# Side-chain changes in a minibinder for a DUF6974 protein

The target is a DUF6974 domain-containing protein from an unclassified Rhodobacter.

Target sequence: MAATLINITTQRFASEADMQLRDLRFAKHSDTYLPRLKKAGLIKWTVVRVWNTETKTTYKHIFEYENAESFHNCAPIWKEMSEIVFAGIDVKISADRGIVAEEYIL

Starting binder: MTKKERQERKAEIRARLAELIAMMHAVMDENNDRSPVAPPEKTARAARSLYRIDREYFALIRELARLEEMD

In silico complex, binder last:
């Protein structure tokens, strides 16, 4: 299945403790949410630990969706999950959204 | 596993996580360059180190999550 919409989300945590708490909470709830996201059309979720960052506490998430409808259908699932995972965590989150303009399969 | 054994394992995990974080920081301190062109050998070493550290880190995070769900 090829993705047509990509979301790149950057999470910049204020502290290592905030980042670790996010990791723990996600691990506690991943079995609940990953199957729902897959069914709604999330194809792949890559978590990147950015090593050349000033704060040492940055993830970049690459979300690959089948299409815009899949992106839309995942939104309520993300909202529900985010309220649990990020409660009380000091993090700055931003996202870039785009379509797959060209793809080279090697 | 008893509740006491579970709490002892959680403490052991948290101590190891702190060590892994310090190891990650050491690699990051040596690789803080944001230039669009990076030395390939240095980049490869950083990647190998972080990959090994993160495998253990997330394995321990998952174990800690399981132990906390038992409480």
């Amino acid at each position: 299945m090829a993705a047509t919409l990509i979301n790149i989300t950057t999470q910049r945590f204020a502290s290592e403790a905030d980042m670790q708490l996010r990791d723990l909470r996600f691990a506690k709830h991943s079995d609940t949410y990953l199957p729902r996201l897959k069914k709604a059309g999330l194809i792949k979720w890559t978590v990147v630990r950015v090593w050349n960052t000033e704060t040492k506490t940055t993830y970049k998430h690459i979300f690959e969706y089948e299409n815009a409808e899949s992106f839309h259908n995942c939104a309520p699932i993300w909202k529900e999950m985010s309220e649990i995972v990020f409660a009380g965590i000091d993090v700055k989150i931003s996202a870039d959204r785009g379509i797959v303009a060209e793809e080279y399969i090697l | 596993m008893t509740k006491k054994e579970r709490q002892e394992r959680k403490a052991e995990i948290r101590a190891r996580l702190a060590e892994l974080i310090a190891m990650m920081h050491a690699v990051m301190d040596e690789n803080n360059d944001r230039s669009p062109v990076a030395p390939p050998e240095k980049t490869a070493r950083a990647a190998r180190s972080l990959y090994r550290i993160d495998r253990e880190y997330f394995a321990l995070i998952r174990e800690l999550a399981r132990l906390e769900e038992m409480d």

All structures and binding effects here are computational predictions, with no experimental measurements behind them.

## D to W at position 29, R to E at position 34

Predicted affinity decreases relative to the starting binder. Originally, binder D29 forms a salt bridge with target K56, and binder R34 hydrogen-bonds to the backbone of target N52. Tryptophan cannot make that bridge and glutamate reverses the charge at 34, so either could be responsible. The new complex has no reliable pose to inspect.

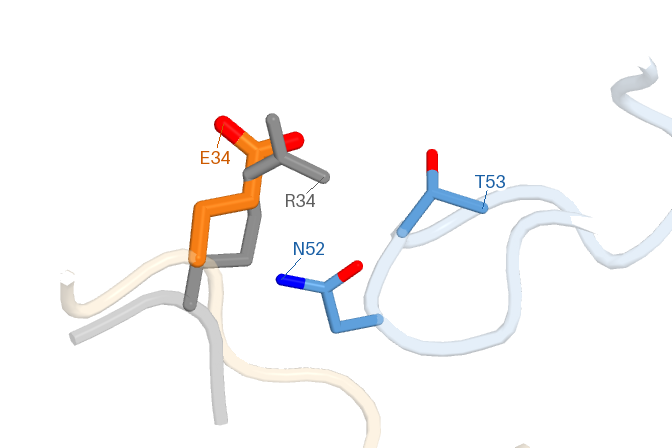
R to E at position 34 near target N52 and T53, with the old side chain gray, the new one orange and target residues blue. These views use one predicted model apiece and draw its polar contacts as dashes; the text follows the consensus of the predictions, so the two can differ.

## Y to K at position 57

The modelled interaction gets much weaker. Binder Y57, in helix 2, lies against target D23 and hydrogen-bonds to it. Lysine might seem a natural partner for aspartate, yet this design cannot be placed confidently. Apparently a positive charge is no substitute for tyrosine's ring and hydroxyl.

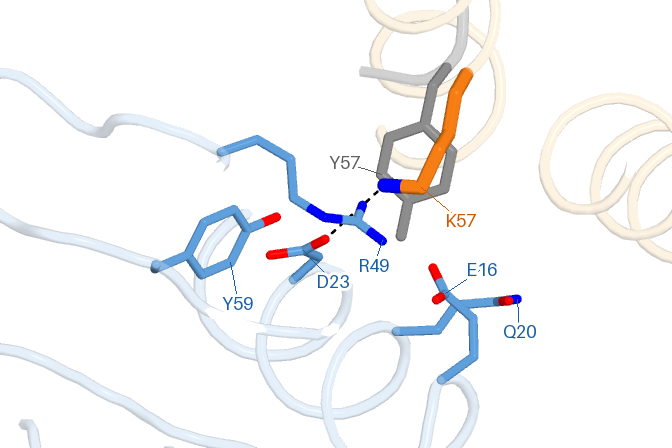
Y to K at position 57, with target E16, Q20, D23, R49 and Y59.

## M to L at position 24

Predicted affinity is essentially unchanged, so methionine stays. Both side chains rest against target R49 from helix 1, suggesting that either medium-sized hydrophobic residue can cover this spot.

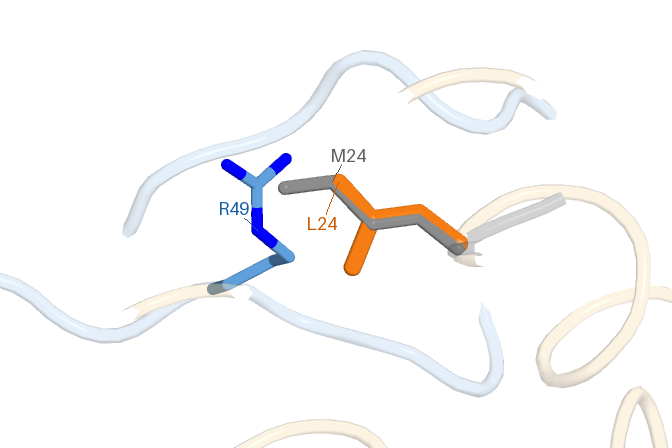
M to L at position 24, beside target R49.

## R to E at position 34, T to L at position 43, E to I at position 68

This design is inferior by the score. Binder E34 only grazes target N52, without arginine's backbone hydrogen bond. Binder I68 loses the packing and salt bridge that glutamate has with target K28. L43 meets target W51 as threonine does, and binder I61 gains contact with target L24. The lost polar interactions are plausible causes, though their effects cannot be separated.

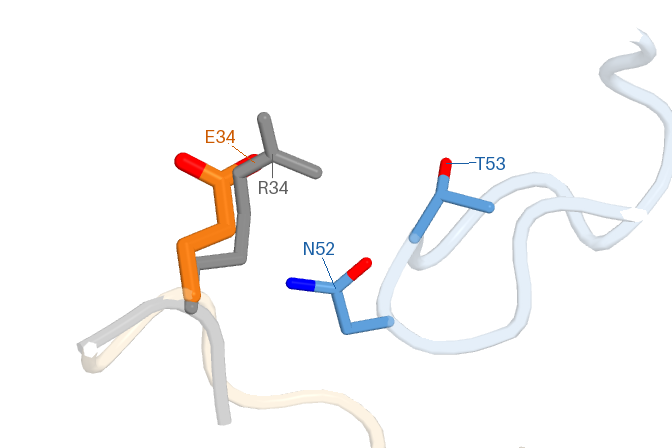
R to E at position 34, with target N52 and T53.

## D to G at position 29, Y to F at position 57

Predicted affinity decreases sharply, and the pose is uncertain. Glycine removes the carboxylate that pairs with target K56, while phenylalanine keeps the ring but lacks the hydroxyl for bonding to target D23. The hydroxyl may matter, but the accompanying change prevents a clean test.

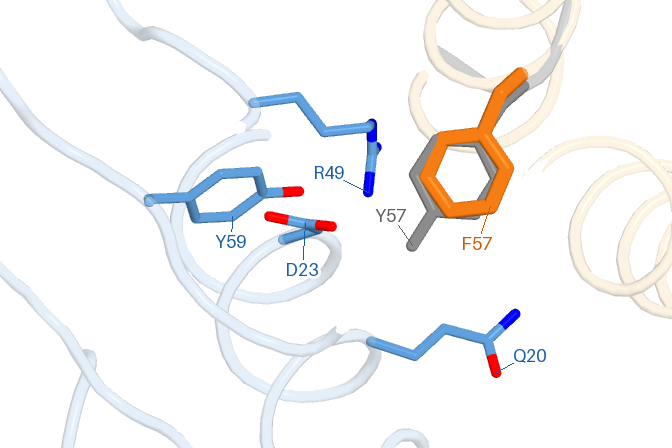
Y to F at position 57, with target Q20, D23, R49 and Y59.

## N to Q at position 31, I to T at position 61

The modelled interaction holds about level, and neither change is kept. Either amide at loop position 31 only skims target W51 and N52. Binder T61 retains isoleucine's contact with target D23 and also meets target L24, so a smaller, more polar residue seems tolerable here.

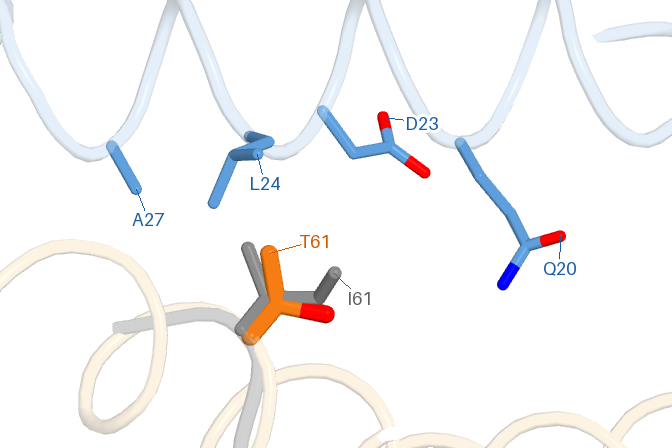
I to T at position 61, with target Q20, D23, L24 and A27.

## I to M at position 21, R to W at position 34, F to K at position 58

By the score, this design is far inferior. In the running best, binder I21 rests on target E16, R34 bonds to the target N52 backbone, and F58 sits against target D23. With all three altered and no dependable pose, the loss cannot be traced to one site.

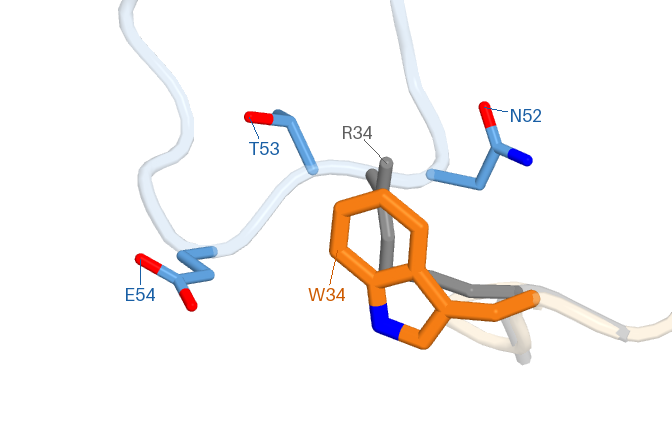
R to W at position 34, with target N52, T53 and E54.

## N to K at position 32, F to K at position 58, E to M at position 68

The modelled interaction gets weaker, and the binder's placement is unresolved. Binder N32 has little contact with target N52 to lose. The other changes remove the ring against target D23 and the charge paired with target K28, making them likelier, though unproven, causes.

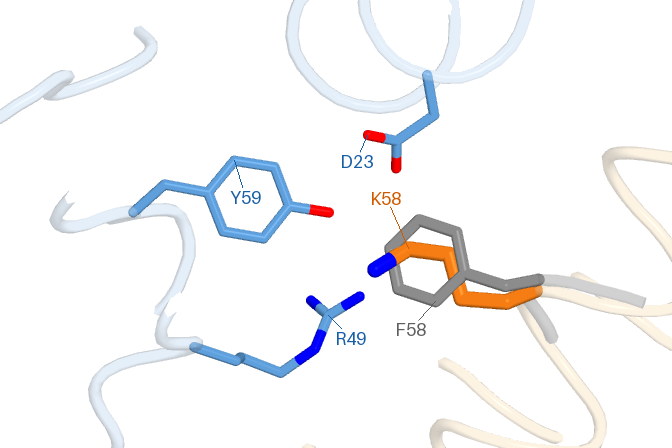
F to K at position 58, with target D23, R49 and Y59.

## D to E at position 71

Predicted affinity stays about the same, and the starting binder remains the running best. Neither acid at the binder's C-terminus makes lasting contact with the target, which fits the neutral result.

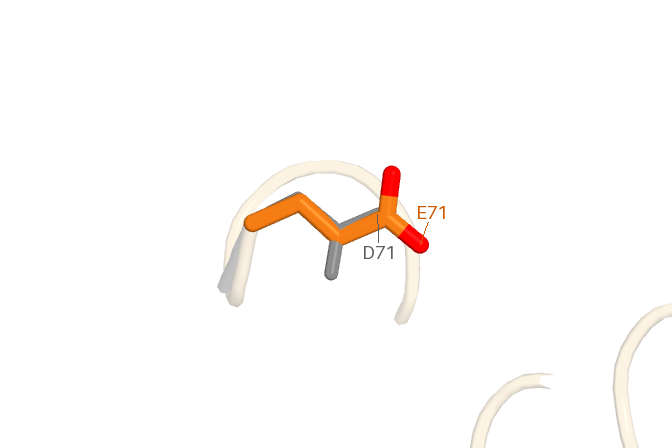
D to E at position 71, with no target residue close enough to draw.

## E to L at position 69

Predicted affinity increases, making this the new running best. Near the end of helix 2, binder E69 hardly reaches target K28, whereas leucine nestles against it. Lysine has a long hydrocarbon stem, and covering it probably offers more than a poorly engaged negative charge does.

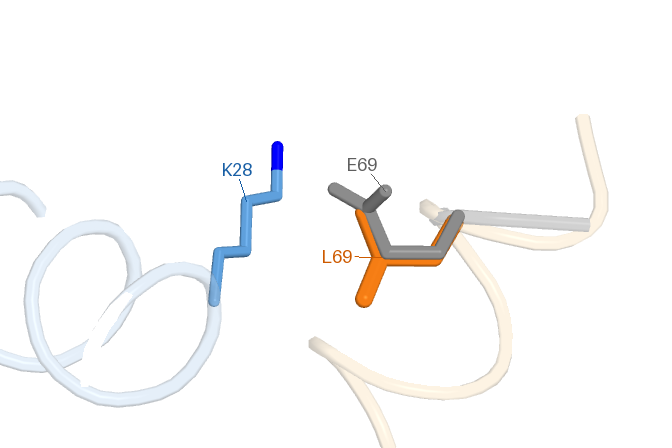
E to L at position 69, beside target K28.

## Y to T at position 57

Against the new running best, the modelled interaction gets far weaker, with no trustworthy pose. Threonine has a hydroxyl, but is probably too short to reproduce tyrosine's hydrogen bond and packing with target D23. As with lysine, polarity alone seems insufficient.

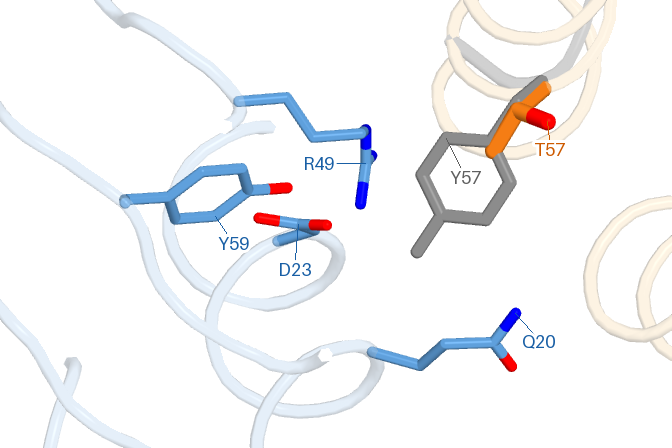
Y to T at position 57, with target Q20, D23, R49 and Y59.

## I to R at position 21, Y to H at position 57, L to D at position 69

Predicted affinity decreases greatly, and no clear pose emerges. Charged residues replace the hydrophobic contacts with target E16 and K28, while histidine offers a shorter reach toward target D23. The result matches the other losses of binder Y57, although all three changes could contribute.

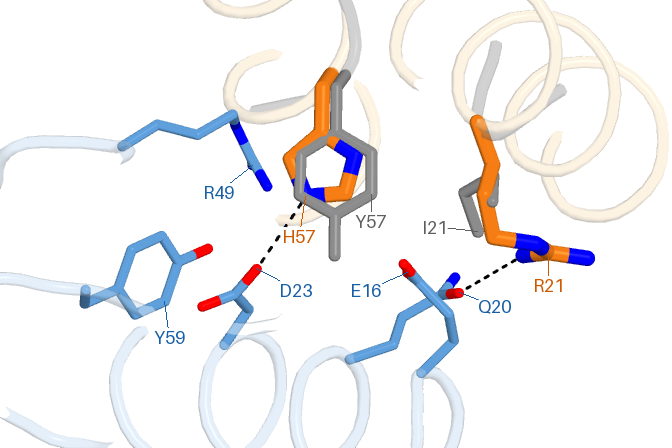
Y to H at position 57 and I to R at position 21, with target E16, Q20, D23, R49 and Y59.

## D to S at position 33

This design is superior by the score and becomes the running best. Both versions of this binder loop residue make a backbone hydrogen bond with target N52, so the contacts do not explain the gain. A smaller, uncharged side chain may simply suit the loop.

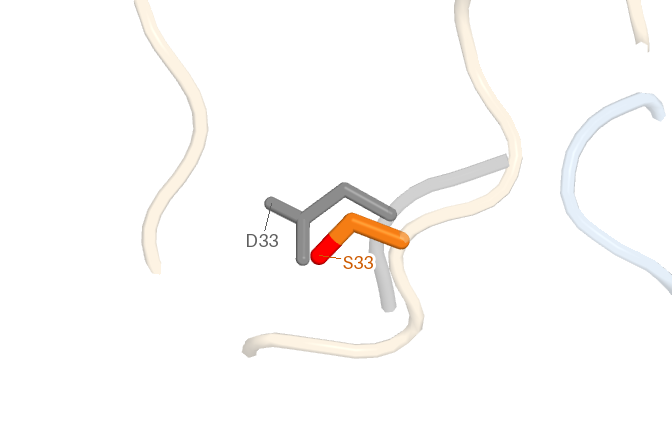
D to S at position 33, shown without target residues because none is close enough.

## L to I at position 17, M to L at position 24, R to K at position 34

The modelled interaction gets stronger, and all three changes carry forward. Binder I17 brushes target Q20 as leucine does, and binder L24 keeps the contact with target R49. Like arginine, K34 lies against target N52 and hydrogen-bonds to its backbone. These preserved contacts do not reveal the source of the gain, although the change at 24 is neutral alone in the starting binder.

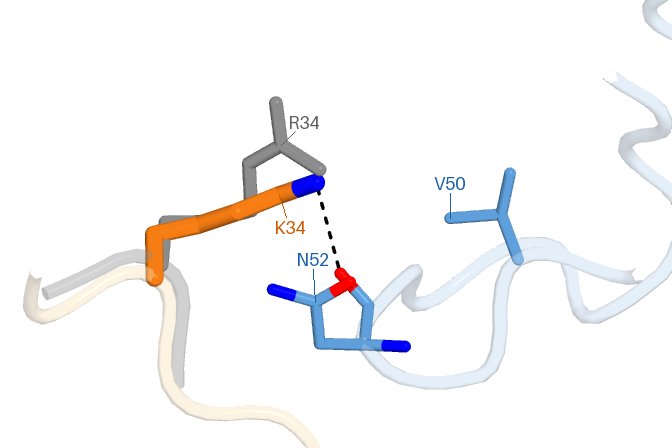
R to K at position 34, with target V50 and N52.

## N to P at position 32, D to E at position 71

Predicted affinity increases, and both changes join the running best. Binder P32, like asparagine, makes only glancing contact with target N52, and position 71 remains clear of the target. Since E71 alone is neutral in the starting binder, proline is the likelier contributor, perhaps by stiffening the loop.

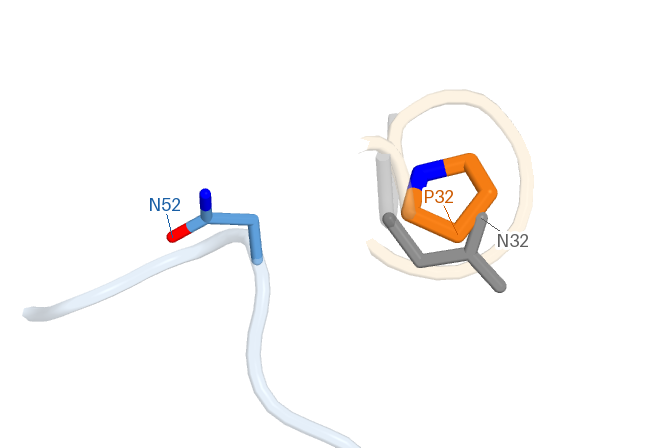
N to P at position 32, near target N52.

## A to D at position 65

The design is far inferior by the score, so alanine stays. Aspartate still contacts target A27 and K28, but binder E68 loses its salt bridge to K28, binder L69 comes away from K28, and binder F58 leaves target Y59. Binder I61 gains contact with target L24. A larger, charged group in this snug spot probably shifts helix 2.

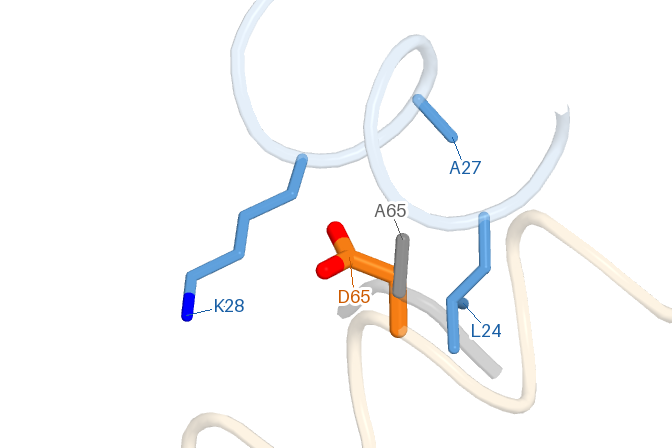
A to D at position 65, with target L24, A27 and K28.

## The resulting binder and what the target favors

Best design overall: MTKKERQERKAEIRARIAELIAMLHAVMDENPSKSPVAPPEKTARAARSLYRIDREYFALIRELARLELME

It carries I17, L24, P32, S33, K34, L69 and E71. It is far superior to the starting binder by the score, and its interface is predicted with confidence.

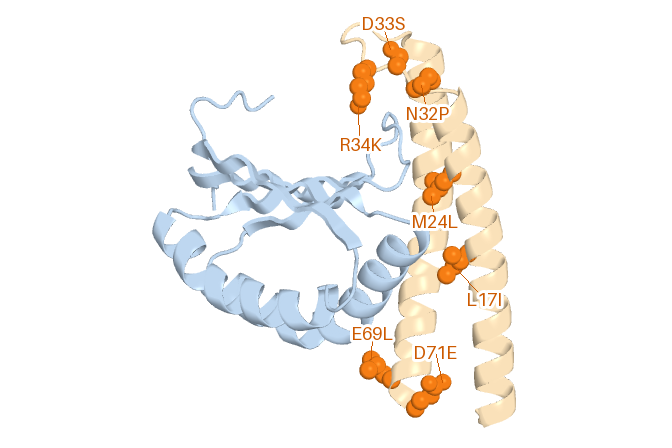
The final complex, with the target pale blue, the binder pale orange and side chains that differ from the start as orange spheres.

The predictions favor tyrosine at binder position 57, where it contacts target Q20 and D23 and hydrogen-bonds to D23. Every design replacing it fares far worse. Beside it, binder F58 covers target D23 and Y59, with I61 also against D23. Farther along helix 2, the favored arrangement is a small A65 against target A27 and K28, an acidic E68 paired with K28, and a hydrophobic L69 alongside.

On helix 1, the model retains hydrophobic side chains at binder positions 21, 24 and 28, an H25 hydrogen bond to target E16, and the D29 salt bridge to target K56. Binder M28, T43, A47 and L50 surround target W51, and binder D54 pairs with target R49, though most of these residues are never varied. At target N52, the predictions favor a binder loop with serine at 33, lysine or arginine at 34, and possibly proline at 32.

The clearest things to avoid are replacing binder Y57 and putting aspartate at 65. Removing the acids at 29 or 68, the positive charge at 34 or the ring at 58 also looks unfavorable, although that evidence comes only from combined changes.